Side-chain preferences of a minibinder against a Thiomicrorhabdus RNA 2',3'-cyclic phosphodiesterase

Target sequence: MRSFIALPVDNKTSESLSIISKRLQTLPWADQVRWFPEENYHLTLQFLGSKVPPEKIQQVMDSMEEWFSEGMSFFDAEVRQIQLFPTPNKPHTVIASLDATLPMQYLVREIEQHLKPIGLEARKQTFRPHISLGRIKTHSDPSAIHIPADIGQLDDVWLKVERITLYKSQLTHTSPIYTPLKSIQLETYD

Starting binder sequence: DEEDFEDVFEALAIAVFGNYDDLDVKYMDDDGDPAYAVSGNWLLFVYEEDGEYYVDLYEVDLSDLQ

Predicted complex (target, then binder):
Amino acid sequence: MRSFIALPVDNKTSESLSIISKRLQTLPWADQVRWFPEENYHLTLQFLGSKVPPEKIQQVMDSMEEWFSEGMSFFDAEVRQIQLFPTPNKPHTVIASLDATLPMQYLVREIEQHLKPIGLEARKQTFRPHISLGRIKTHSDPSAIHIPADIGQLDDVWLKVERITLYKSQLTHTSPIYTPLKSIQLETYD
Amino acid sequence: DEEDFEDVFEALAIAVFGNYDDLDVKYMDDDGDPAYAVSGNWLLFVYEEDGEYYVDLYEVDLSDLQ
């Protein structure tokens, strides 16, 4: 089973990103991008693999009740800018990027620690948090693709980090179908 | 035919960089399988589309990866 652990995108953030995506879709190069539907927006915390055995998926779901057992408050994370990923010179994805702040890094680290006994230990990796807006088609002309500054710099867009979800991913000929398998809620201070 | 994306990426990384275990590999998971790694000033990017694997290897400015 292809599966990953992610933050869902709240409705307000999703609406803001959808408006930005529609502005990007007016640009001359927009037909070189397979734009993601709003319902597929997410911020991946940990990719588990393309062929994870069902018994390991069940072990992950069973352990999720214990994640953050000492408590962790929900928080907001700023969505900084739209950019071309991994680099402007050879772009593959149009993303909305976030900073890897200490609370964001803590989420990834705690998940990694809980996955280790299950045998799904993540490789050492640099966390580069992002929400994918679209995938640049094979054989596109990268010299034609650019993010105008007036669209690419976001102002006052905050992702609500309040729920962590395990997803199943099913590839289709258009866009993947992401099915939530289990969610856990971060605590409120109120 | 028995390979999955992670096995393909590992084989390419060994072929190109001479190692895999020490690489900082990132999986993007849109359409489930883009991954990249950087060694020195070189970026290896691998993805699958329509049942075919695509490989990009190019020199990068490390400041672009911030």
């Amino acid at each position: 089973m292809r599966s990953f652990i992610a933050l869902p995108v709240d409705n307000k953030t999703s609406e803001s990103l959808s408006i930005i995506s529609k502005r990007l879709q007016t640009l001359p190069w927009a037909d070189q991008v397979r734009w993601f539907p709003e319902e597929n927006y997410h911020l991946t915390l940990q990719f588990l693999g393309s062929k994870v055995p069902p018994e390991k998926i069940q072990q992950v779901m069973d352990s999720m009740e214990e994640w953050f057992s000492e408590g962790m408050s929900f928080f907001d994370a700023e969505v900084r800018q739209i950019q071309l990923f991994p680099t402007p010179n050879k772009p593959h994805t149009v993303i909305a990027s976030l900073d890897a702040t200490l609370p964001m890094q803590y989420l990834v680290r705690e998940i990694e620690q809980h996955l280790k006994p299950i045998g799904l230990e993540a490789r050492k990796q640099t966390f580069r948090p992002h929400i994918s807006l679209g995938r640049i088609k094979t054989h596109s002309d990268p010299s034609a693709i650019h993010i105008p500054a007036d669209i690419g710099q976001l102002d006052d867009v905050w992702l609500k980090v309040e729920r962590i979800t395990l997803y199943k991913s099913q590839l289709t000929h258009t866009s993947p179908i992401y099915t939530p398998l289990k969610s856990i809620q971060l605590e409120t201070y109120d | 035919d028995e390979e999955d994306f992670e096995d393909v990426f590992e084989a390419l990384a060994i072929a190109v960089f001479g190692n895999y275990d020490d690489l900082d590999v990132k999986y993007m998971d849109d359409d489930g399988d883009p991954a990249y790694a950087v060694s020195g000033n070189w970026l290896l990017f691998v993805y699958e589309e329509d049942g075919e694997y695509y490989v990009d290897l190019y020199e990068v400015d490390l400041s672009d990866l911030q």

The 66-residue binder initially spans a site of strands and loops. Its first strand lies along target Q125–R128, and the acidic loop that follows approaches target R2, H42, T44 and R135. Its later strands face target F85, P86, K90 and H92.

All structures and binding effects described here are computed, not measured. Mutations are always in the binder, and each step is compared with the template, the best design so far.

Step 1. E2N with V25Q is predicted to strengthen binding. N2 has no stable contact, while first-strand residue 25 moves from target R123 to T126. The pose shifts: binder K26 gains backbone hydrogen bonds with target T126, and binder Y27 meets target F85. This strand-like pairing may outweigh the lost hydrogen bonds to target R123, although neither mutation is tested alone. Both enter the template.

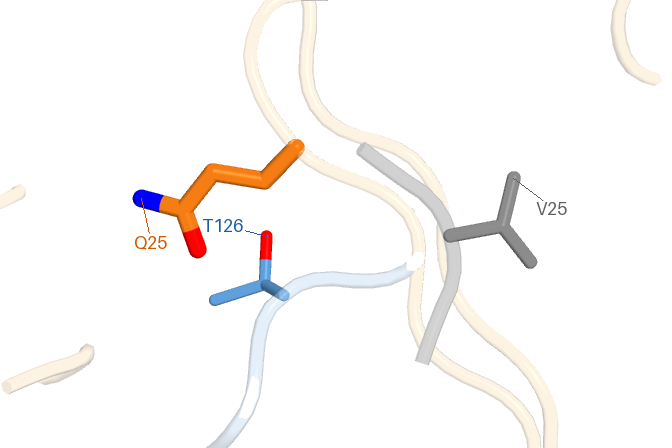
V25Q beside target T126, with the old binder laid onto the new pose, the old side chain gray, the new one orange and target residues blue. Dashes in these pictures mark polar contacts in a single prediction; only those that persist from model to model count as bonds in the text.

Step 2. K26V with Y47V leaves predicted binding about the same. V26 keeps the backbone bonds to target T126, which need no particular side chain, and adds contact with target K124. On the third strand, V47 hardly reaches target H92, against which the tyrosine rested. The template is unchanged.

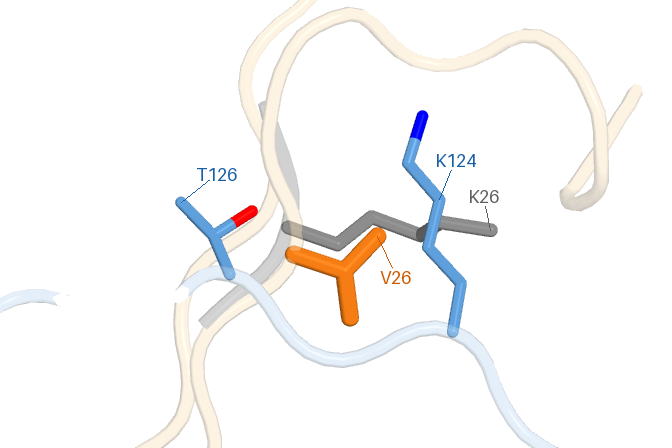
K26V with target K124 and T126.

Step 3. D33I is predicted to weaken binding. The loop aspartate forms a salt bridge with target R135, whereas isoleucine finds no lasting partner. Binder E49 also loses its bridge to R135, so a hydrophobic residue seems poorly suited beside this charge. The template keeps D33.

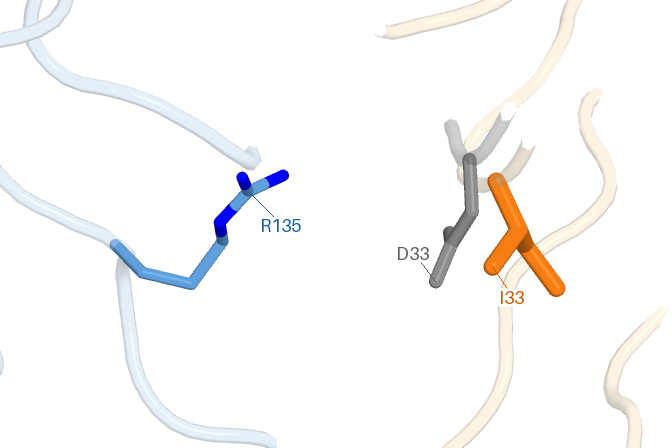
D33I with target R135.

Step 4. M28L has essentially no predicted effect. The leucine preserves the first strand's contact with target Q125 and adds a backbone hydrogen bond to it, along with packing against target F47. These additions bring no evident benefit, and M28 stays.

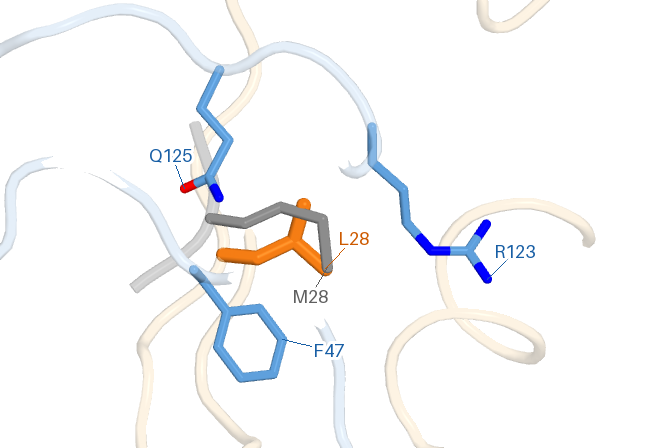
M28L with target F47, R123 and Q125.

Step 5. For M28A with D30N, the predicted effect is negative. Alanine largely gives up the contact with target Q125. In the loop, N30 hydrogen-bonds to target T44 and S132 in place of H42 and Y178, and no longer touches F4. Either the reduced bulk or the missing charge could be responsible, and neither mutation is kept.

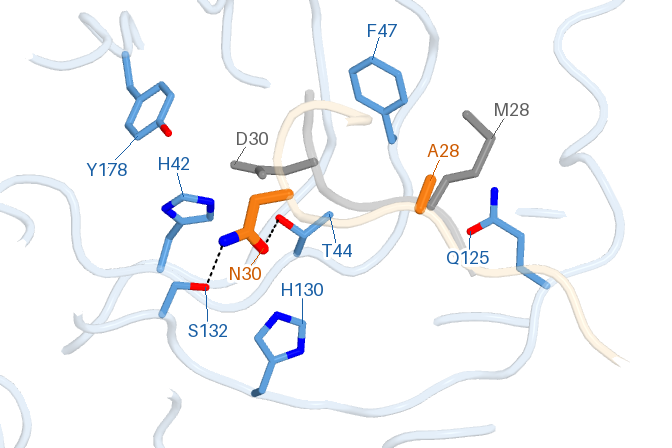
M28A and D30N with target H42, T44, Q125, S132 and Y178.

Step 6. Q25P with G32R is predicted to diminish binding sharply. No reliable pose emerges, so contacts cannot explain the result. Proline lacks a backbone NH and could distort the strand beside target T126, while arginine adds bulk and positive charge to a loop facing target arginines. The template stands.

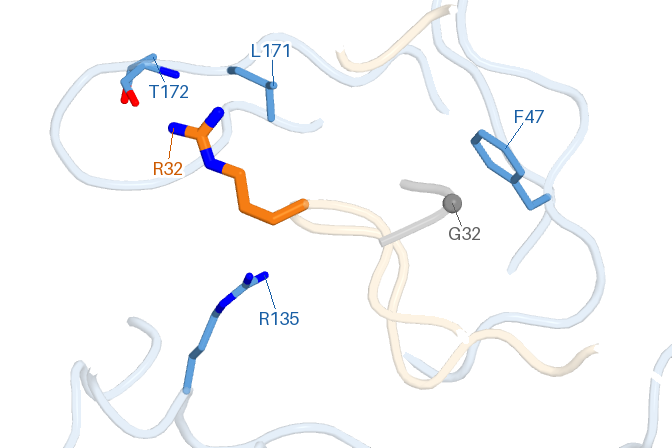
G32R with target F47, R135, L171 and T172, the variant laid onto the earlier design's pose.

Step 7. D31H with Y47S is neutral for predicted binding. H31 retains the backbone bond to target R2 and exchanges a hydrogen bond to target S169 for one to Y178. Serine, like valine in step 2, leaves target H92 almost untouched, suggesting that the ring at binder position 47 is dispensable. Neither mutation is adopted.

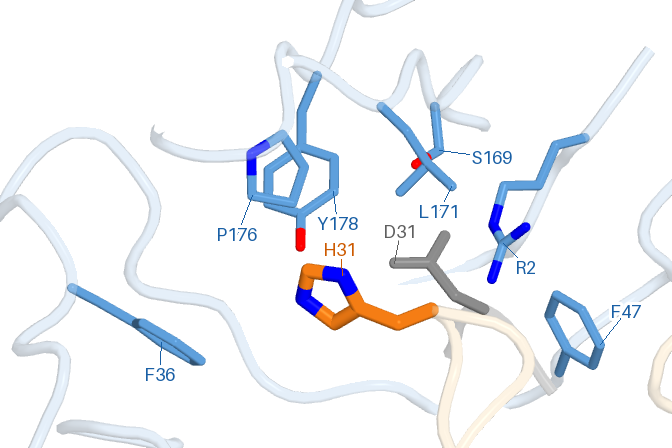
D31H with target R2, S169, P176 and Y178.

Step 8. L43M with F45L is predicted to boost binding. Both lie on the third strand. Where L43 has no stable contact, the longer, flexible methionine reaches target P86 and T87. L45 keeps the phenylalanine's contact with target H92 but releases P86. The pair may fit this loop better together, though their contributions cannot be separated. Both join the template.

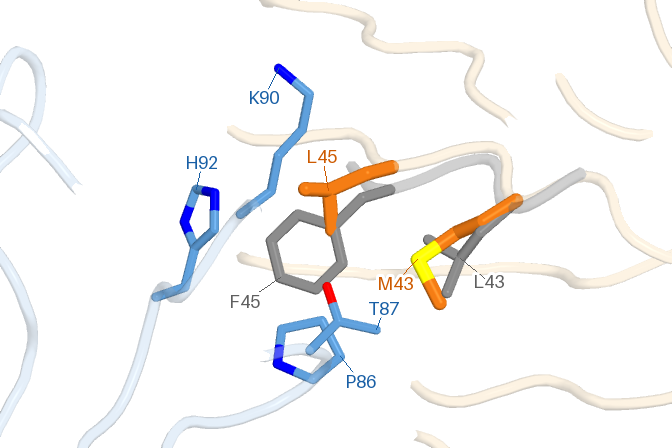
L43M and F45L with target P86, T87, K90 and H92.

Step 9. E3D makes no appreciable difference to predicted binding. Unlike the glutamate, D3 touches target K51 and forms a backbone hydrogen bond to target S50. Contacts from this probably mobile end of the binder appear to count for little, and E3 remains.

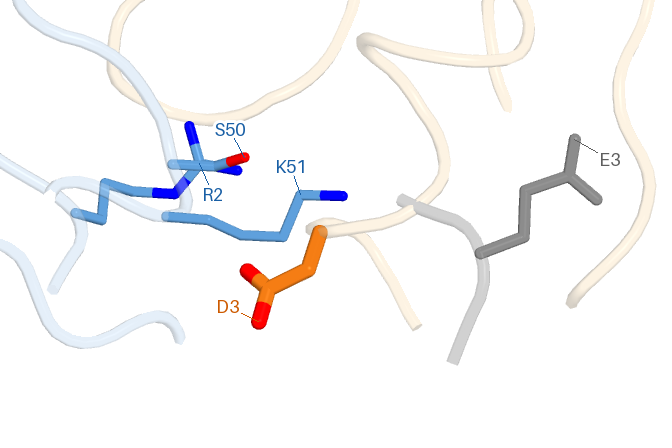
E3D with target R2, S50 and K51, the old binder laid onto the new pose.

Step 10. Y36M with L45Y has a strongly negative predicted effect. On the second strand, Y36 lies against target F85 and P86 and hydrogen-bonds to target R128; methionine retains only a packing contact with R128. Y45 touches target P86 and H92, much as the original phenylalanine did. Loss of the Y36 ring and hydroxyl is a plausible cause, but crowding at position 45 is also possible. The pair is dropped.

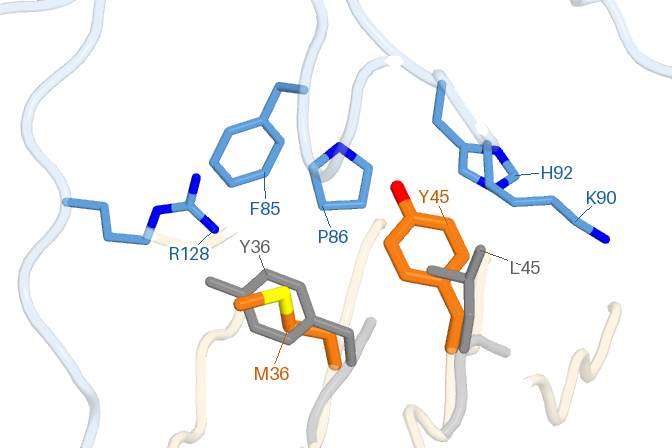
Y36M and L45Y with target F85, P86, H92 and R128.

Step 11. D31I with D56E is predicted to weaken binding greatly. I31 rests against target L171 and P176 but cannot make the aspartate's hydrogen bond to target Y178. On the fourth strand, the longer E56 bonds to target H92 and abandons the salt bridge with K90. Either lost polar contact may matter, and the template keeps both aspartates.

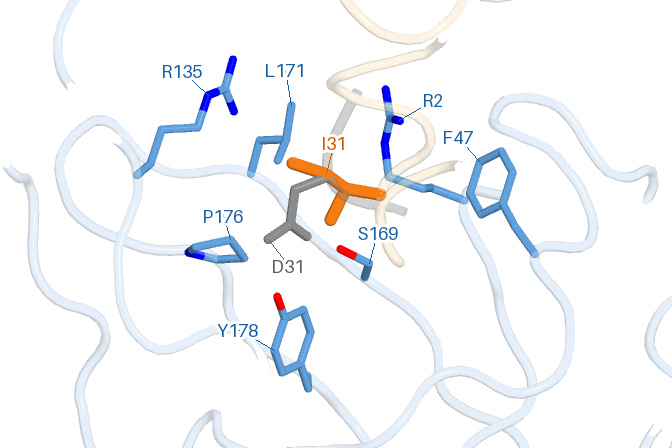
D31I with target L171, P176 and Y178.

Step 12. With E6K and D33Q, predicted binding holds level. The helix residue trades hydrogen bonds to target S50 for bonds to the backbone of target L48 and L120. Q33 loses a backbone bond to target R135 and only grazes it. Glutamine may be tolerated better than the isoleucine of step 3 because it is polar, though the template and accompanying mutation differ. Neither change is retained.

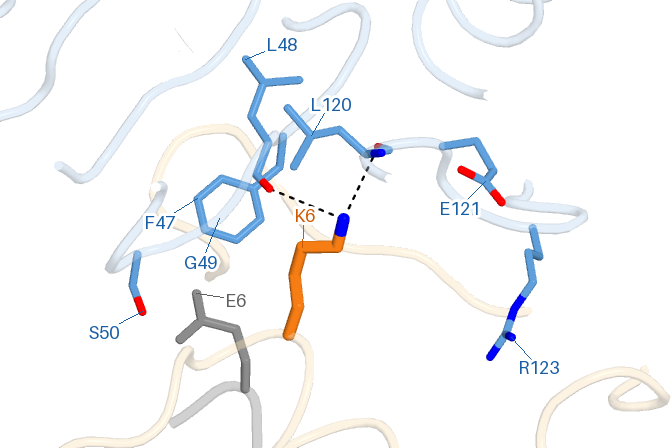
E6K with target F47, L48, G49, S50 and L120.

Step 13. D30E with L65A is predicted to diminish binding substantially. E30 keeps the aspartate's hydrogen bonds to target R2, H42 and T44, so its own contacts do not explain the decline. Near the binder's C terminus, A65 loses a backbone bond to target R128. Binder D33 also loses its bond to target R135, perhaps because the longer glutamate displaces the loop. Both mutations are discarded.

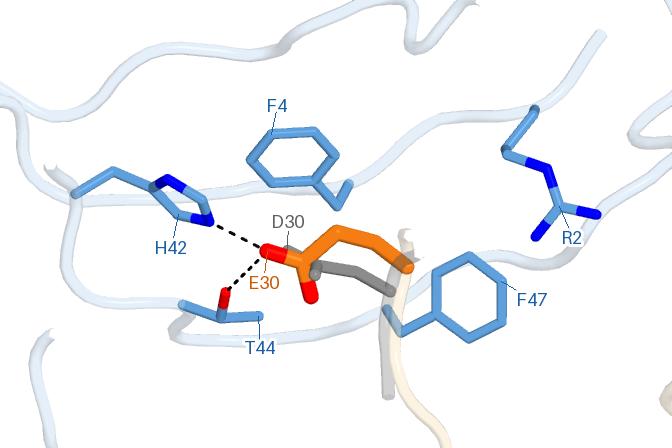
D30E with target R2, F4, H42, T44 and F47.

Step 14. The predicted effect of D4E with Y27F is negative. E4 loses the aspartate's contact with target K51, while F27 lies against target F85 and H130 just as tyrosine does. These small differences do not show whether the longer acid or the missing hydroxyl is responsible. The template is unchanged.

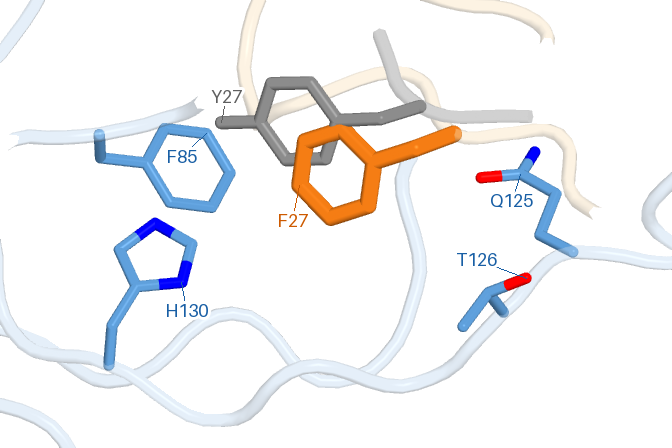
Y27F with target F85 and H130.

Step 15. N2Y with Y36W is predicted to weaken binding. Position 2 has no stable contact with either side chain. Tryptophan still covers target F85 and P86 but loses the hydrogen bond to target R128, as does the backbone of binder D64. Together with step 10, this suggests a role for the tyrosine hydroxyl, although neither step isolates it. The pair is not kept.

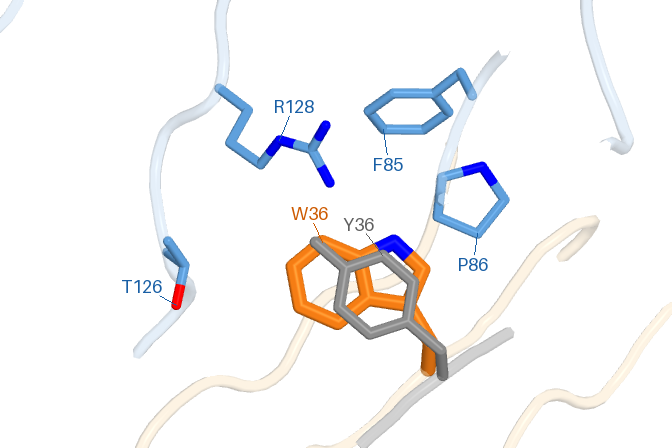
Y36W with target F85, P86 and R128.

Step 16. P34M is predicted to strengthen binding. On the second strand, proline touches only target H92, whereas methionine reaches both F85 and H92. Binder L45 also gains contact with target P86. The longer hydrophobic side chain probably fills this patch more completely, and removing proline may relax the strand. M34 enters the template.

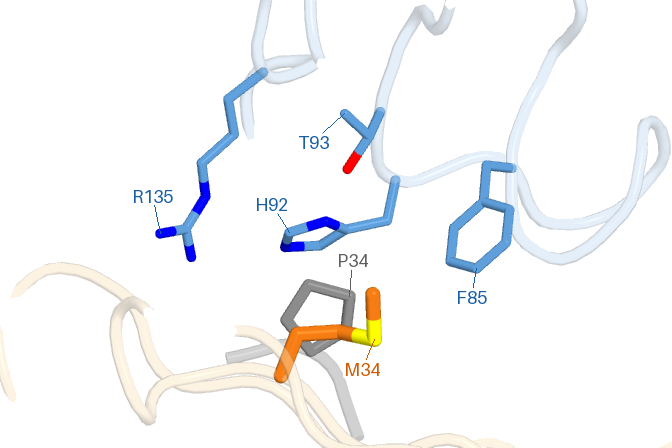
P34M with target F85, H92, T93 and R135.

The best design is that of step 16, carrying E2N, V25Q, P34M, L43M and F45L. It is predicted to bind far better than the starting design, and its interface is modelled with confidence.

Final binder sequence: DNEDFEDVFEALAIAVFGNYDDLDQKYMDDDGDMAYAVSGNWMLLVYEEDGEYYVDLYEVDLSDLQ

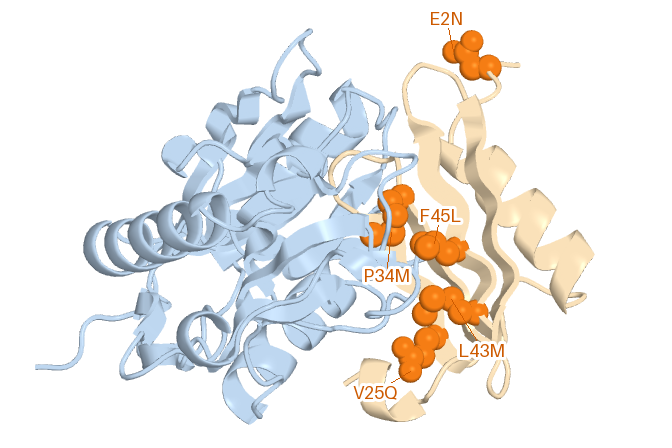
The final complex, with the target pale blue, the binder pale orange and side chains that differ from the start as orange spheres.

The predictions favor hydrophobic coverage of target F85, P86, T87 and H92, supplied by methionines at binder positions 34 and 43, leucine at 45 and tyrosines at 27 and 36. Only the gain from M34 is isolated. They also favor backbone pairing between binder position 26 and target T126, with glutamine at 25 and a sizeable hydrophobic residue at 28.

Around this patch, the preferred contacts are polar: binder Y36 with target R128, D30 with target H42 and T44, a hydrogen-bonding residue at 31 with target Y178, and D33 and D56 with target R135 and K90. The side chains at binder positions 3, 6, 26 and 47 appear more forgiving.

The predictions argue against isoleucine at 33. On the weaker evidence of paired mutations, they also disfavor isoleucine at 31, proline at 25, arginine at 32, replacing Y27 or Y36, neutralizing D30, and lengthening the aspartates at 4, 30 or 56.